# Mutating a nanobody against a Sphingobacteriaceae signal peptide protein

The surface this nanobody covered was built from strands and loops. One loop offered an oily run of valine, leucine and phenylalanine, while neighbouring strands supplied tyrosines and the positive charges of a lysine and an arginine. The patch belonged to a Sphingobacteriaceae protein described simply as a signal peptide protein.

Target sequence: MKKMIMTLVMLLTTIAIFAQTEPILGKWQNSSGEGRIEIFKKGDHYFGKLYWLKEPNNDQGQPKKDIKNPDKNLQSRNVLGLEILTNFTKDGSTFGGGKIYDPKTGKTYSCKMTLQGTDKLDIRGYVGVSLFGRTDVWTRVK

Starting nanobody: EVQLVESGGGLVQAGGSLRLSCVASGINSYNEIIAWYRQPPGNERDWVATIRRDKTAYADSVKGRFTVSRDNAKNTLYLQMNSLEPEDTATYYCWDFFRNIWGQGTLVTVSS

Modelled complex:
């Protein structure tokens, strides 16, 4: 009985430690499957890096460049590796106050992210207020 | 081919009014999310107002002074700007959210 009780307590402690992880962190695939984003935390803010592209090269076999960026000084950088999610703050299951950059259009949107459980993430890009926007549902990459 | 063309910019004294137009072609603008942006000299583009159908939203800096309206027969959006201040000096653009299409812009200069 004492050995069984100690084993159960250690198992419960291990589960409790895992339950404290931030579920938004990690790797996510957008709904089209064309890009994968790694969400990470720096200080009190959350960011996302485009770490994988289904088609990383242009029609000439060269890495896709950020050619639509409105800042000409940034147009020579690779699309792969861009920080497309910036400066989000957490409020419960919602992460707001941040921005999303779309390298296909060069447009930056206000953005909020909302977890649906542990494996789905609503990404809503909007203009002005969230009523004027579009939501994409990202799925966790295991 | 989808196009947005702004017009109606010009020089106006502080306290004055202007109405800008955004003529859409190649799409029916009613169900589009169309936004007005402005770019002050030497600055980034700032959101001003958005319209879809009969719903509108405004930046805090222009609430009560600017109004977006539409004439569906002309497929045209308007930005009525009242009580203009020198800080409103900018190039004004209309923009389609879904297609990421900008107009060419129209310059508004507000003199003191």
């Amino acid at each position: 009985m004492k050995k069984m009780i100690m084993t159960l307590v250690m198992l419960l402690t291990t589960i409790a430690i895992f339950a404290q992880t931030e579920p938004i962190l990690g790797k996510w695939q957008n709904s089209s499957g064309e890009g994968r984003i790694e969400i990470f935390k720096k200080g009190d803010h959350y960011f996302g890096k485009l770490y994988w592209l289904k088609e990383p090269n242009n029609d000439q076999g060269q890495p896709k460049k950020d050619i639509k960026n409105p800042d000409k000084n940034l147009q020579s950088r690779n699309v792969l590796g861009l920080e497309i999610l910036t400066n989000f703050t957490k409020d419960g299951s919602t992460f707001g106050g941040g921005k999303i950059y779309d390298p296909k259009t060069g447009k930056t949107y206000s953005c909020k992210m909302t977890l649906q459980g542990t494996d789905k993430l609503d990404i809503r890009g909007y203009v002005g207020v969230s009523l004027f926007g579009r939501t994409d549902v990202w799925t966790r990459v295991k | 081919e989808v196009q947005l063309v702004e017009s109606g910019g010009g020089l106006v004294q502080a306290g004055g009014s202007l109405r800008l137009s955004c003529v859409a072609s190649g799409i029916n603008s009613y169900n589009e999310i169309i936004a007005w942006y402005r770019q002050p000299p030497g600055n980034e583009r700032d959101w001003v107002a958005t319209i879809r159908r009969d719903k509108t939203a405004y930046a805090d800096s222009v609430k009560g002074r600017f109004t977006v309206s539409r004439d569906n027969a002309k497929n045209t959006l308007y930005l009525q700007m009242n009580s203009l201040e020198p800080e409103d000096t900018a190039t004004y653009y209309c923009w389609d959210f879904f297609r990421n299409i900008w107009g060419q812009g129209t310059l508004v200069t507000v003199s003191s």

All structures and binding effects here came from computation rather than measurement. Residues are numbered sequentially along each chain, not by an antibody scheme.

At the start, the binder's Ile33 in CDR1 and Thr50, Arg52, Lys55 and Ala57 in CDR2 gathered around target Phe132. CDR3 lay against the strands and nearby loops, with help from the framework. Each mutant was made from the best design so far, the incumbent, and compared with it.

## Phe97Pro/Asn100Gln

Checked in silico, Phe97Pro/Asn100Gln looked like a severe downgrade. In CDR3, Phe97 had rested against target Tyr109, Val127, Gly133 and Arg134, and binder Asn100 against target Thr105. The mutant could not be placed reliably on the target. Proline removed a broad ring and may have distorted the loop, though the glutamine could have contributed.

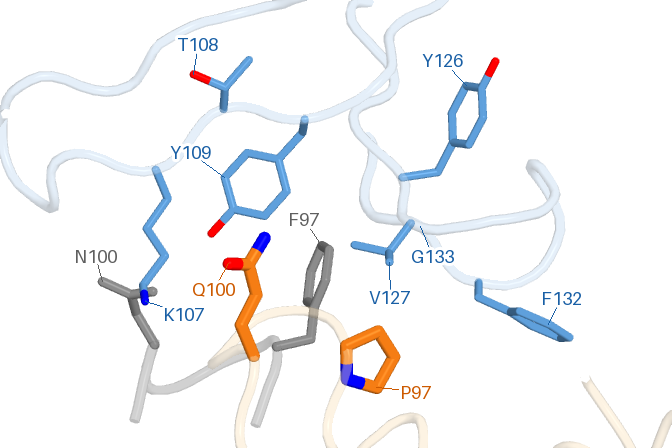
Phe97Pro/Asn100Gln near target Lys107, Tyr109 and Val127, with old side chains in gray, new ones in orange and target residues in blue. In every panel, a dashed line is a polar contact in that particular model; a bond that most other predictions lack is treated as absent in the text.

## Thr50Met/Lys55Met

Predicted binding with Thr50Met/Lys55Met worsened sharply. Both CDR2 residues had touched target Phe132, with the lysine also reaching target Leu131. Methionine generally suits such oily partners, but no convincing complex emerged, so shape or the lost charge may have mattered more.

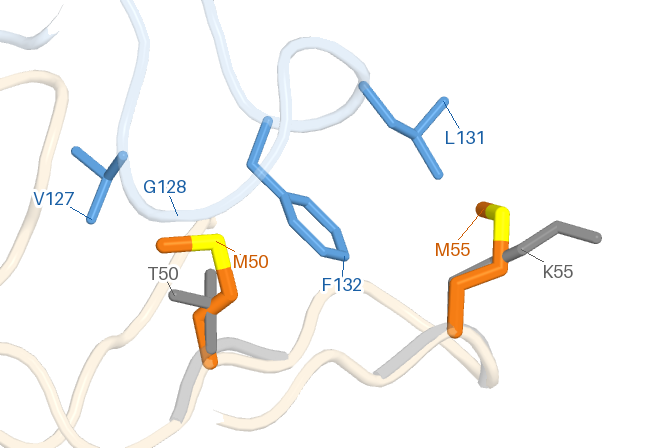
Thr50Met/Lys55Met laid onto the incumbent's pose, beside target Val127, Leu131 and Phe132.

## Phe97Ile/Asn100Tyr

The Phe97Ile/Asn100Tyr mutant was expected to bind far less avidly than the incumbent. It replaced the flat ring against target Tyr109 and Val127 with a branched chain and added bulk beside target Thr105. Either change could have spoiled the fit, and the new contacts remained unresolved.

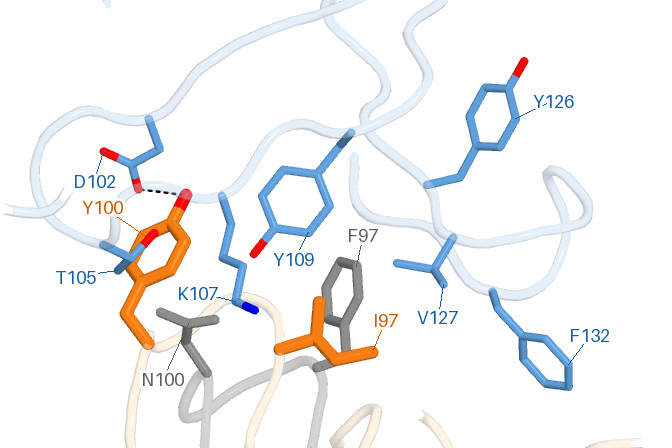
Phe97Ile/Asn100Tyr with target Thr105, Lys107, Tyr109 and Val127.

## Thr50Ile/Asn100Asp

If Thr50Ile/Asn100Asp were made, the prediction said, binding would probably improve. Binder Ile50 kept the contact with target Phe132 and added target Val127, a natural partner for a side chain with no hydroxyl. Binder Asp100 left target Thr105 to form a salt bridge with target Lys107, which lost its hydrogen bond to framework Tyr37. Neither mutation could be credited alone, and both were carried forward in the new incumbent.

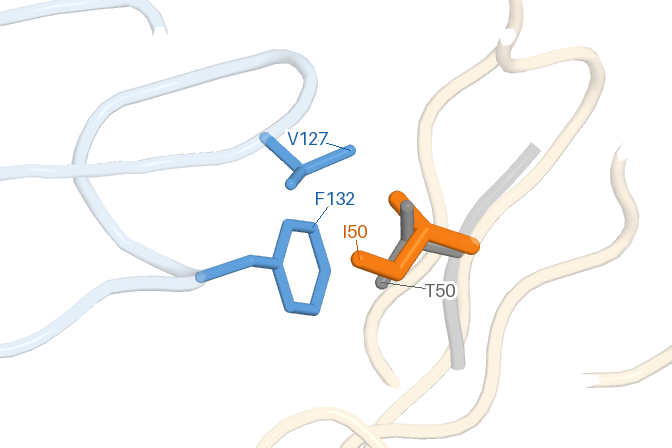
Thr50Ile beside target Val127 and Phe132.

## Ile51Val/Phe97Val

Grafting Ile51Val/Phe97Val onto the incumbent greatly loosened its modelled grip. Ile51 in CDR2 had only grazed target Phe132, whereas binder Phe97 had spanned the surface from target Tyr109 to Arg134. No dependable pose remained. Losing that ring seemed the likelier cause, since valine could cover much less ground.

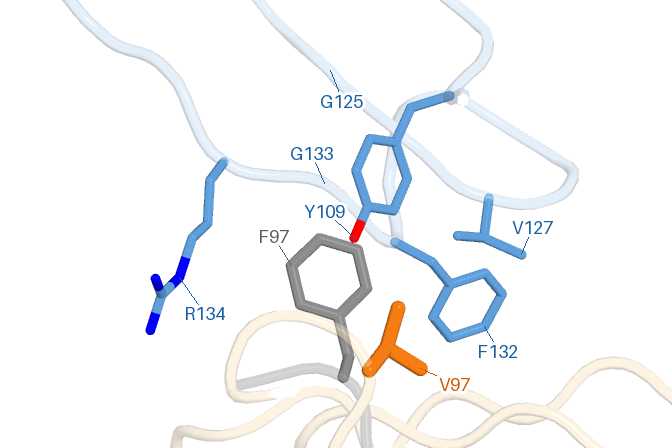
Phe97Val among target Tyr109, Val127, Gly133 and Arg134.

## Thr56Ile/Ala57Ile

In the model, Thr56Ile/Ala57Ile rendered the binder much less sticky. In CDR2, Ala57 had sat against target Phe132, which its neighbour Thr56 hardly reached. The mutant's placement was uncertain, but isoleucine may have been too large for a space that suited a methyl group.

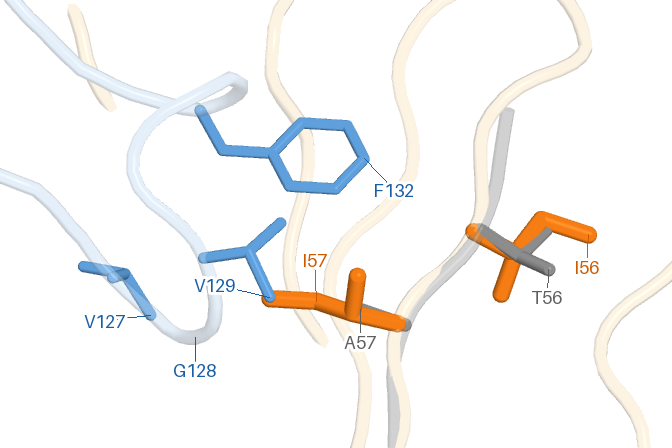
Thr56Ile/Ala57Ile laid onto the incumbent's pose, near target Val127, Val129 and Phe132.

## Ala57Trp/Phe98Asn

On computation, Ala57Trp/Phe98Asn looked like a major step down. The binder's small Ala57 had met target Phe132, while Phe98 in CDR3 had just brushed target Gly133. Tryptophan might have crowded the target loop, or asparagine might have unsettled CDR3. There was no trustworthy structure to decide between them.

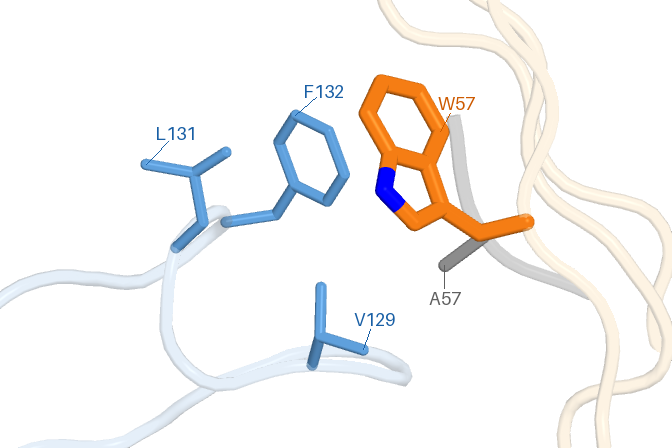
Ala57Trp with target Val129, Leu131 and Phe132.

## Ile50Thr/Arg52Tyr

Modelled binding with Ile50Thr/Arg52Tyr fell steeply. The reversion removed the isoleucine that had touched target Val127 and Phe132, and tyrosine replaced a flexible, charged side chain lying against that same phenylalanine. No clear binding arrangement emerged. The starting design had accommodated Thr50, which cast suspicion on the tyrosine, although that design had also lacked Asp100.

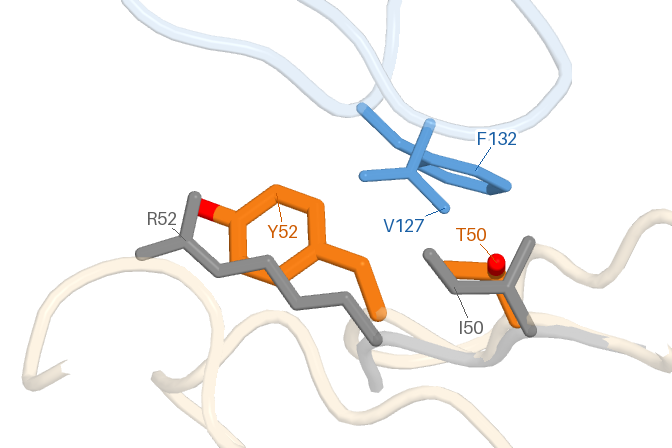
Ile50Thr/Arg52Tyr beside target Val127 and Phe132.

## Ile33Leu/Lys55Asn

The Ile33Leu/Lys55Asn mutant was predicted to bind much more weakly than the incumbent. Binder Ile33 had leaned on target Phe132, and binder Lys55 had run alongside target Leu131 and Phe132. The replacements could not be located with confidence. Asparagine lacked lysine's long hydrocarbon stem and leucine branched differently from isoleucine, so either might have disturbed the packing.

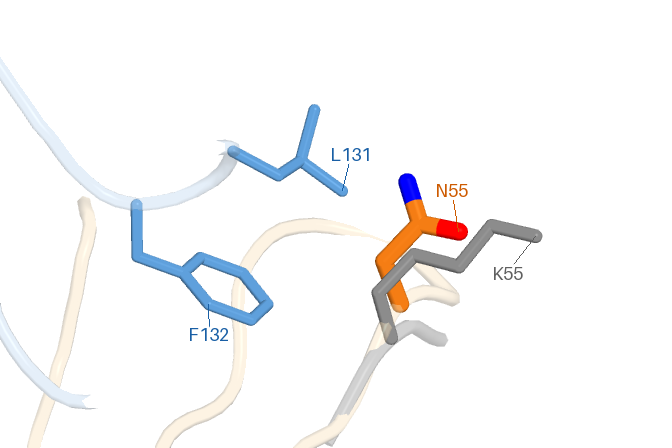
Lys55Asn next to target Leu131 and Phe132.

## Lys55Arg/Ala57Gly

If Lys55Arg/Ala57Gly were made, binding would be expected to suffer. This mutant kept a defined pose, with binder Arg55 touching target Leu131 and Phe132 as the lysine had. Binder Gly57, however, all but lost alanine's contact with target Phe132. The missing methyl group offered a plausible explanation, though a cost from arginine could not be excluded.

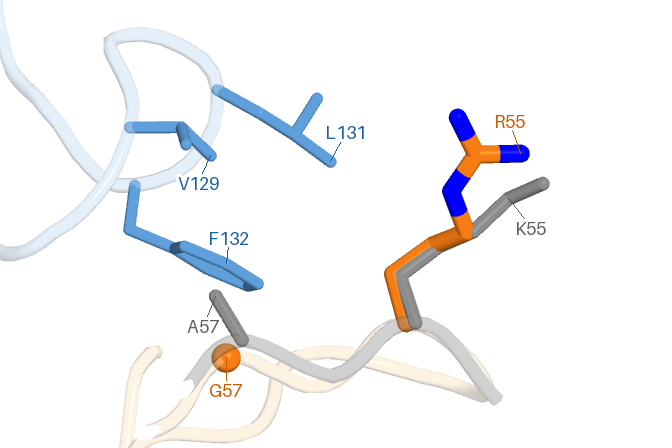
Lys55Arg/Ala57Gly with target Val129, Leu131 and Phe132.

## Arg52Phe/Phe97Glu

Adding Arg52Phe/Phe97Glu to the incumbent badly weakened its computed hold. The binder gave up the arginine against target Phe132 and the ring against target Tyr109 and Val127, and found no credible pose. Although target Arg134 offered a positive charge nearby, burying glutamate on this partly oily surface may have been costly.

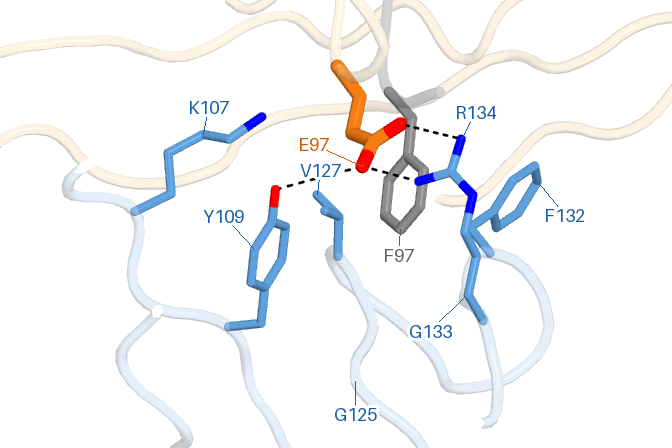
Phe97Glu among target Lys107, Tyr109, Val127 and Arg134.

## Tyr30Phe/Ile50Thr

As modelled, Tyr30Phe/Ile50Thr left the binder far less sticky. Tyr30 in CDR1 had made no lasting target contact, while binder Ile50 had touched target Val127 and Phe132. The mutant's position was unresolved. A second setback involving Ile50Thr suggested that this incumbent needed a nonpolar residue there, but the contacts did not explain so large a drop.

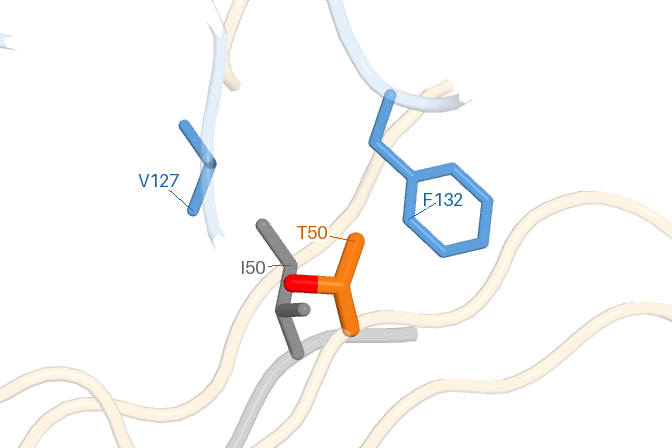
Ile50Thr next to target Val127 and Phe132.

## Lys55Val/Asp100Trp

Assessed in silico, Lys55Val/Asp100Trp looked like a large downgrade. Valine shortened the binder side chain that had reached target Leu131 and Phe132, and tryptophan removed the charge paired with target Lys107. With no reliable complex to inspect, lost reach, lost charge and added bulk all remained possible causes.

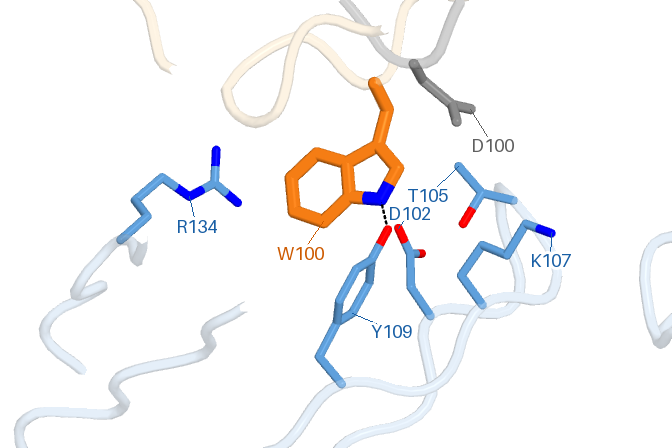
Asp100Trp near target Asp102, Thr105 and Lys107.

## Ala57Phe/Asp100Tyr

Computed binding with Ala57Phe/Asp100Tyr deteriorated greatly. Aromatic rings replaced both the methyl group against target Phe132 and the acid bridging to target Lys107, and no firm pose was found. The result fitted earlier hints that binder positions 57 and 100 had little room, although neither was changed alone.

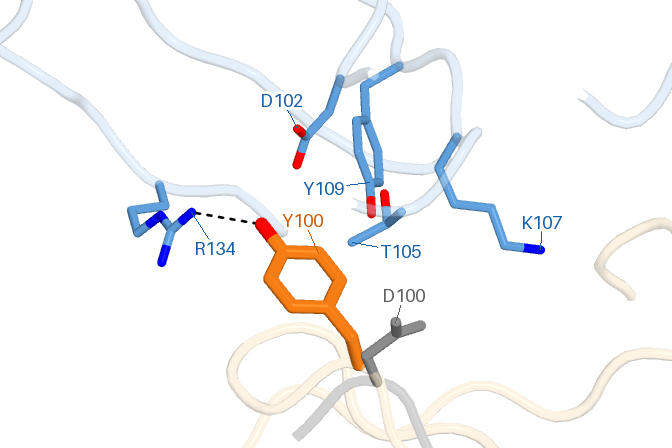
Asp100Tyr near target Thr105, Lys107 and Tyr109.

## Ile50Val/Phe97Ile

The Ile50Val/Phe97Ile mutant was expected to hold the target far less avidly than the incumbent did. Valine trimmed one carbon from the side chain facing target Val127 and Phe132, while isoleucine replaced the ring over target Tyr109 and Gly133. The new contacts could not be established, as with every earlier replacement of binder Phe97.

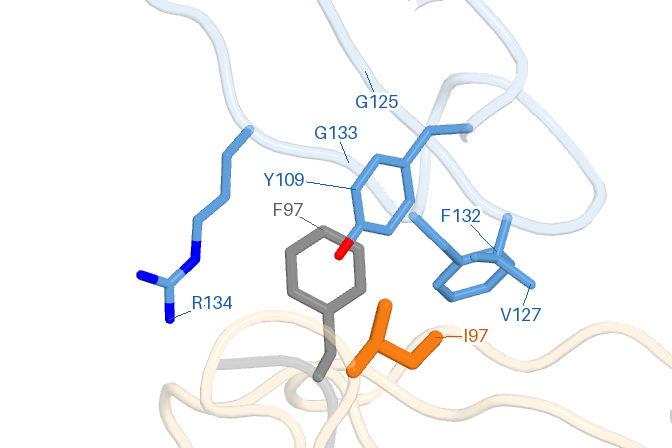
Phe97Ile among target Tyr109, Val127, Gly133 and Arg134.

## Ile50Val/Asp100Asn

If Ile50Val/Asp100Asn were made, binding would be predicted to improve. Binder Val50 still touched target Val127 and Phe132, and Asn100 exchanged the salt bridge to target Lys107 for its original contact with target Thr105. Elsewhere, binder Phe97 gained a contact with target Tyr126, perhaps because the interface settled slightly differently. Both mutations were kept. Valine's presence here also pointed to Phe97Ile as the likelier problem in the previous mutant.

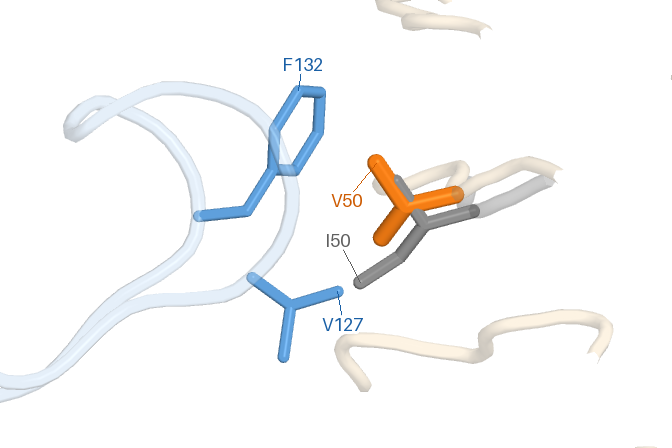
Ile50Val beside target Val127 and Phe132.

## The net change: Thr50Val

That last mutant was the best design overall: EVQLVESGGGLVQAGGSLRLSCVASGINSYNEIIAWYRQPPGNERDWVAVIRRDKTAYADSVKGRFTVSRDNAKNTLYLQMNSLEPEDTATYYCWDFFRNIWGQGTLVTVSS

With Asn100 restored, it differed from the starting nanobody only by Thr50Val, yet its predicted binding was far better. This comparison isolated the mutation. Valine has nearly the shape of threonine, with a methyl in place of the hydroxyl, and probably made a better neighbour for target Val127 and Phe132. The modelled interface carried only moderate confidence.

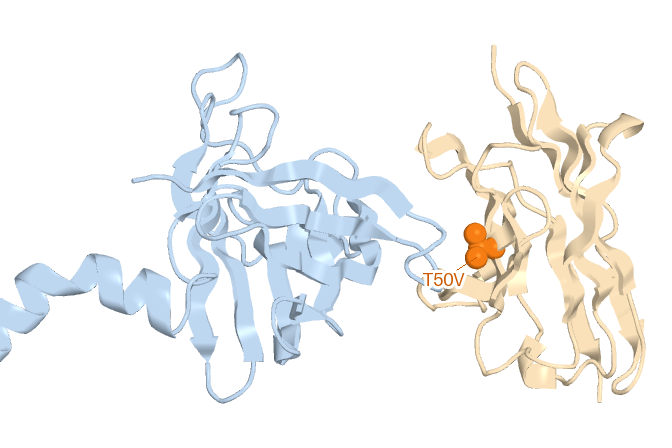
The final complex, with the target in pale blue, the binder in pale orange and the Thr50Val side chain as orange spheres.

## What this target wanted from a binder

The predictions favored a close, largely nonpolar fit around target Val127 and Phe132. Binder position 50 did best with a compact, branched hydrophobic side chain: valine, with isoleucine also part of an improvement. Ile33, Arg52, Lys55 and Ala57 completed the binder's cradle for that phenylalanine. Long side chains appeared to suit positions 52 and 55, and alanine position 57, where mutants carrying either larger or smaller residues lost ground.

Over the strands, the predictions favored keeping the aromatic ring of binder Phe97, which in the best design covered target Tyr109, Gly125, Tyr126, Val127, Gly133 and Arg134. A small polar residue suited binder position 100, and a salt bridge there was not required. The best design also used binder residues that were never varied: Tyr37 hydrogen-bonded to target Lys107, Trp95 and Trp102 lay against that lysine, and Trp47 covered target Val127 and Gly128.

Because the mutations came in pairs, most of these preferences were inferences. Within that limit, the predictions argued against replacing binder Phe97, adding bulk at 57 or 100, putting aromatic rings at 52, shortening 55, or returning a hydroxyl to 50.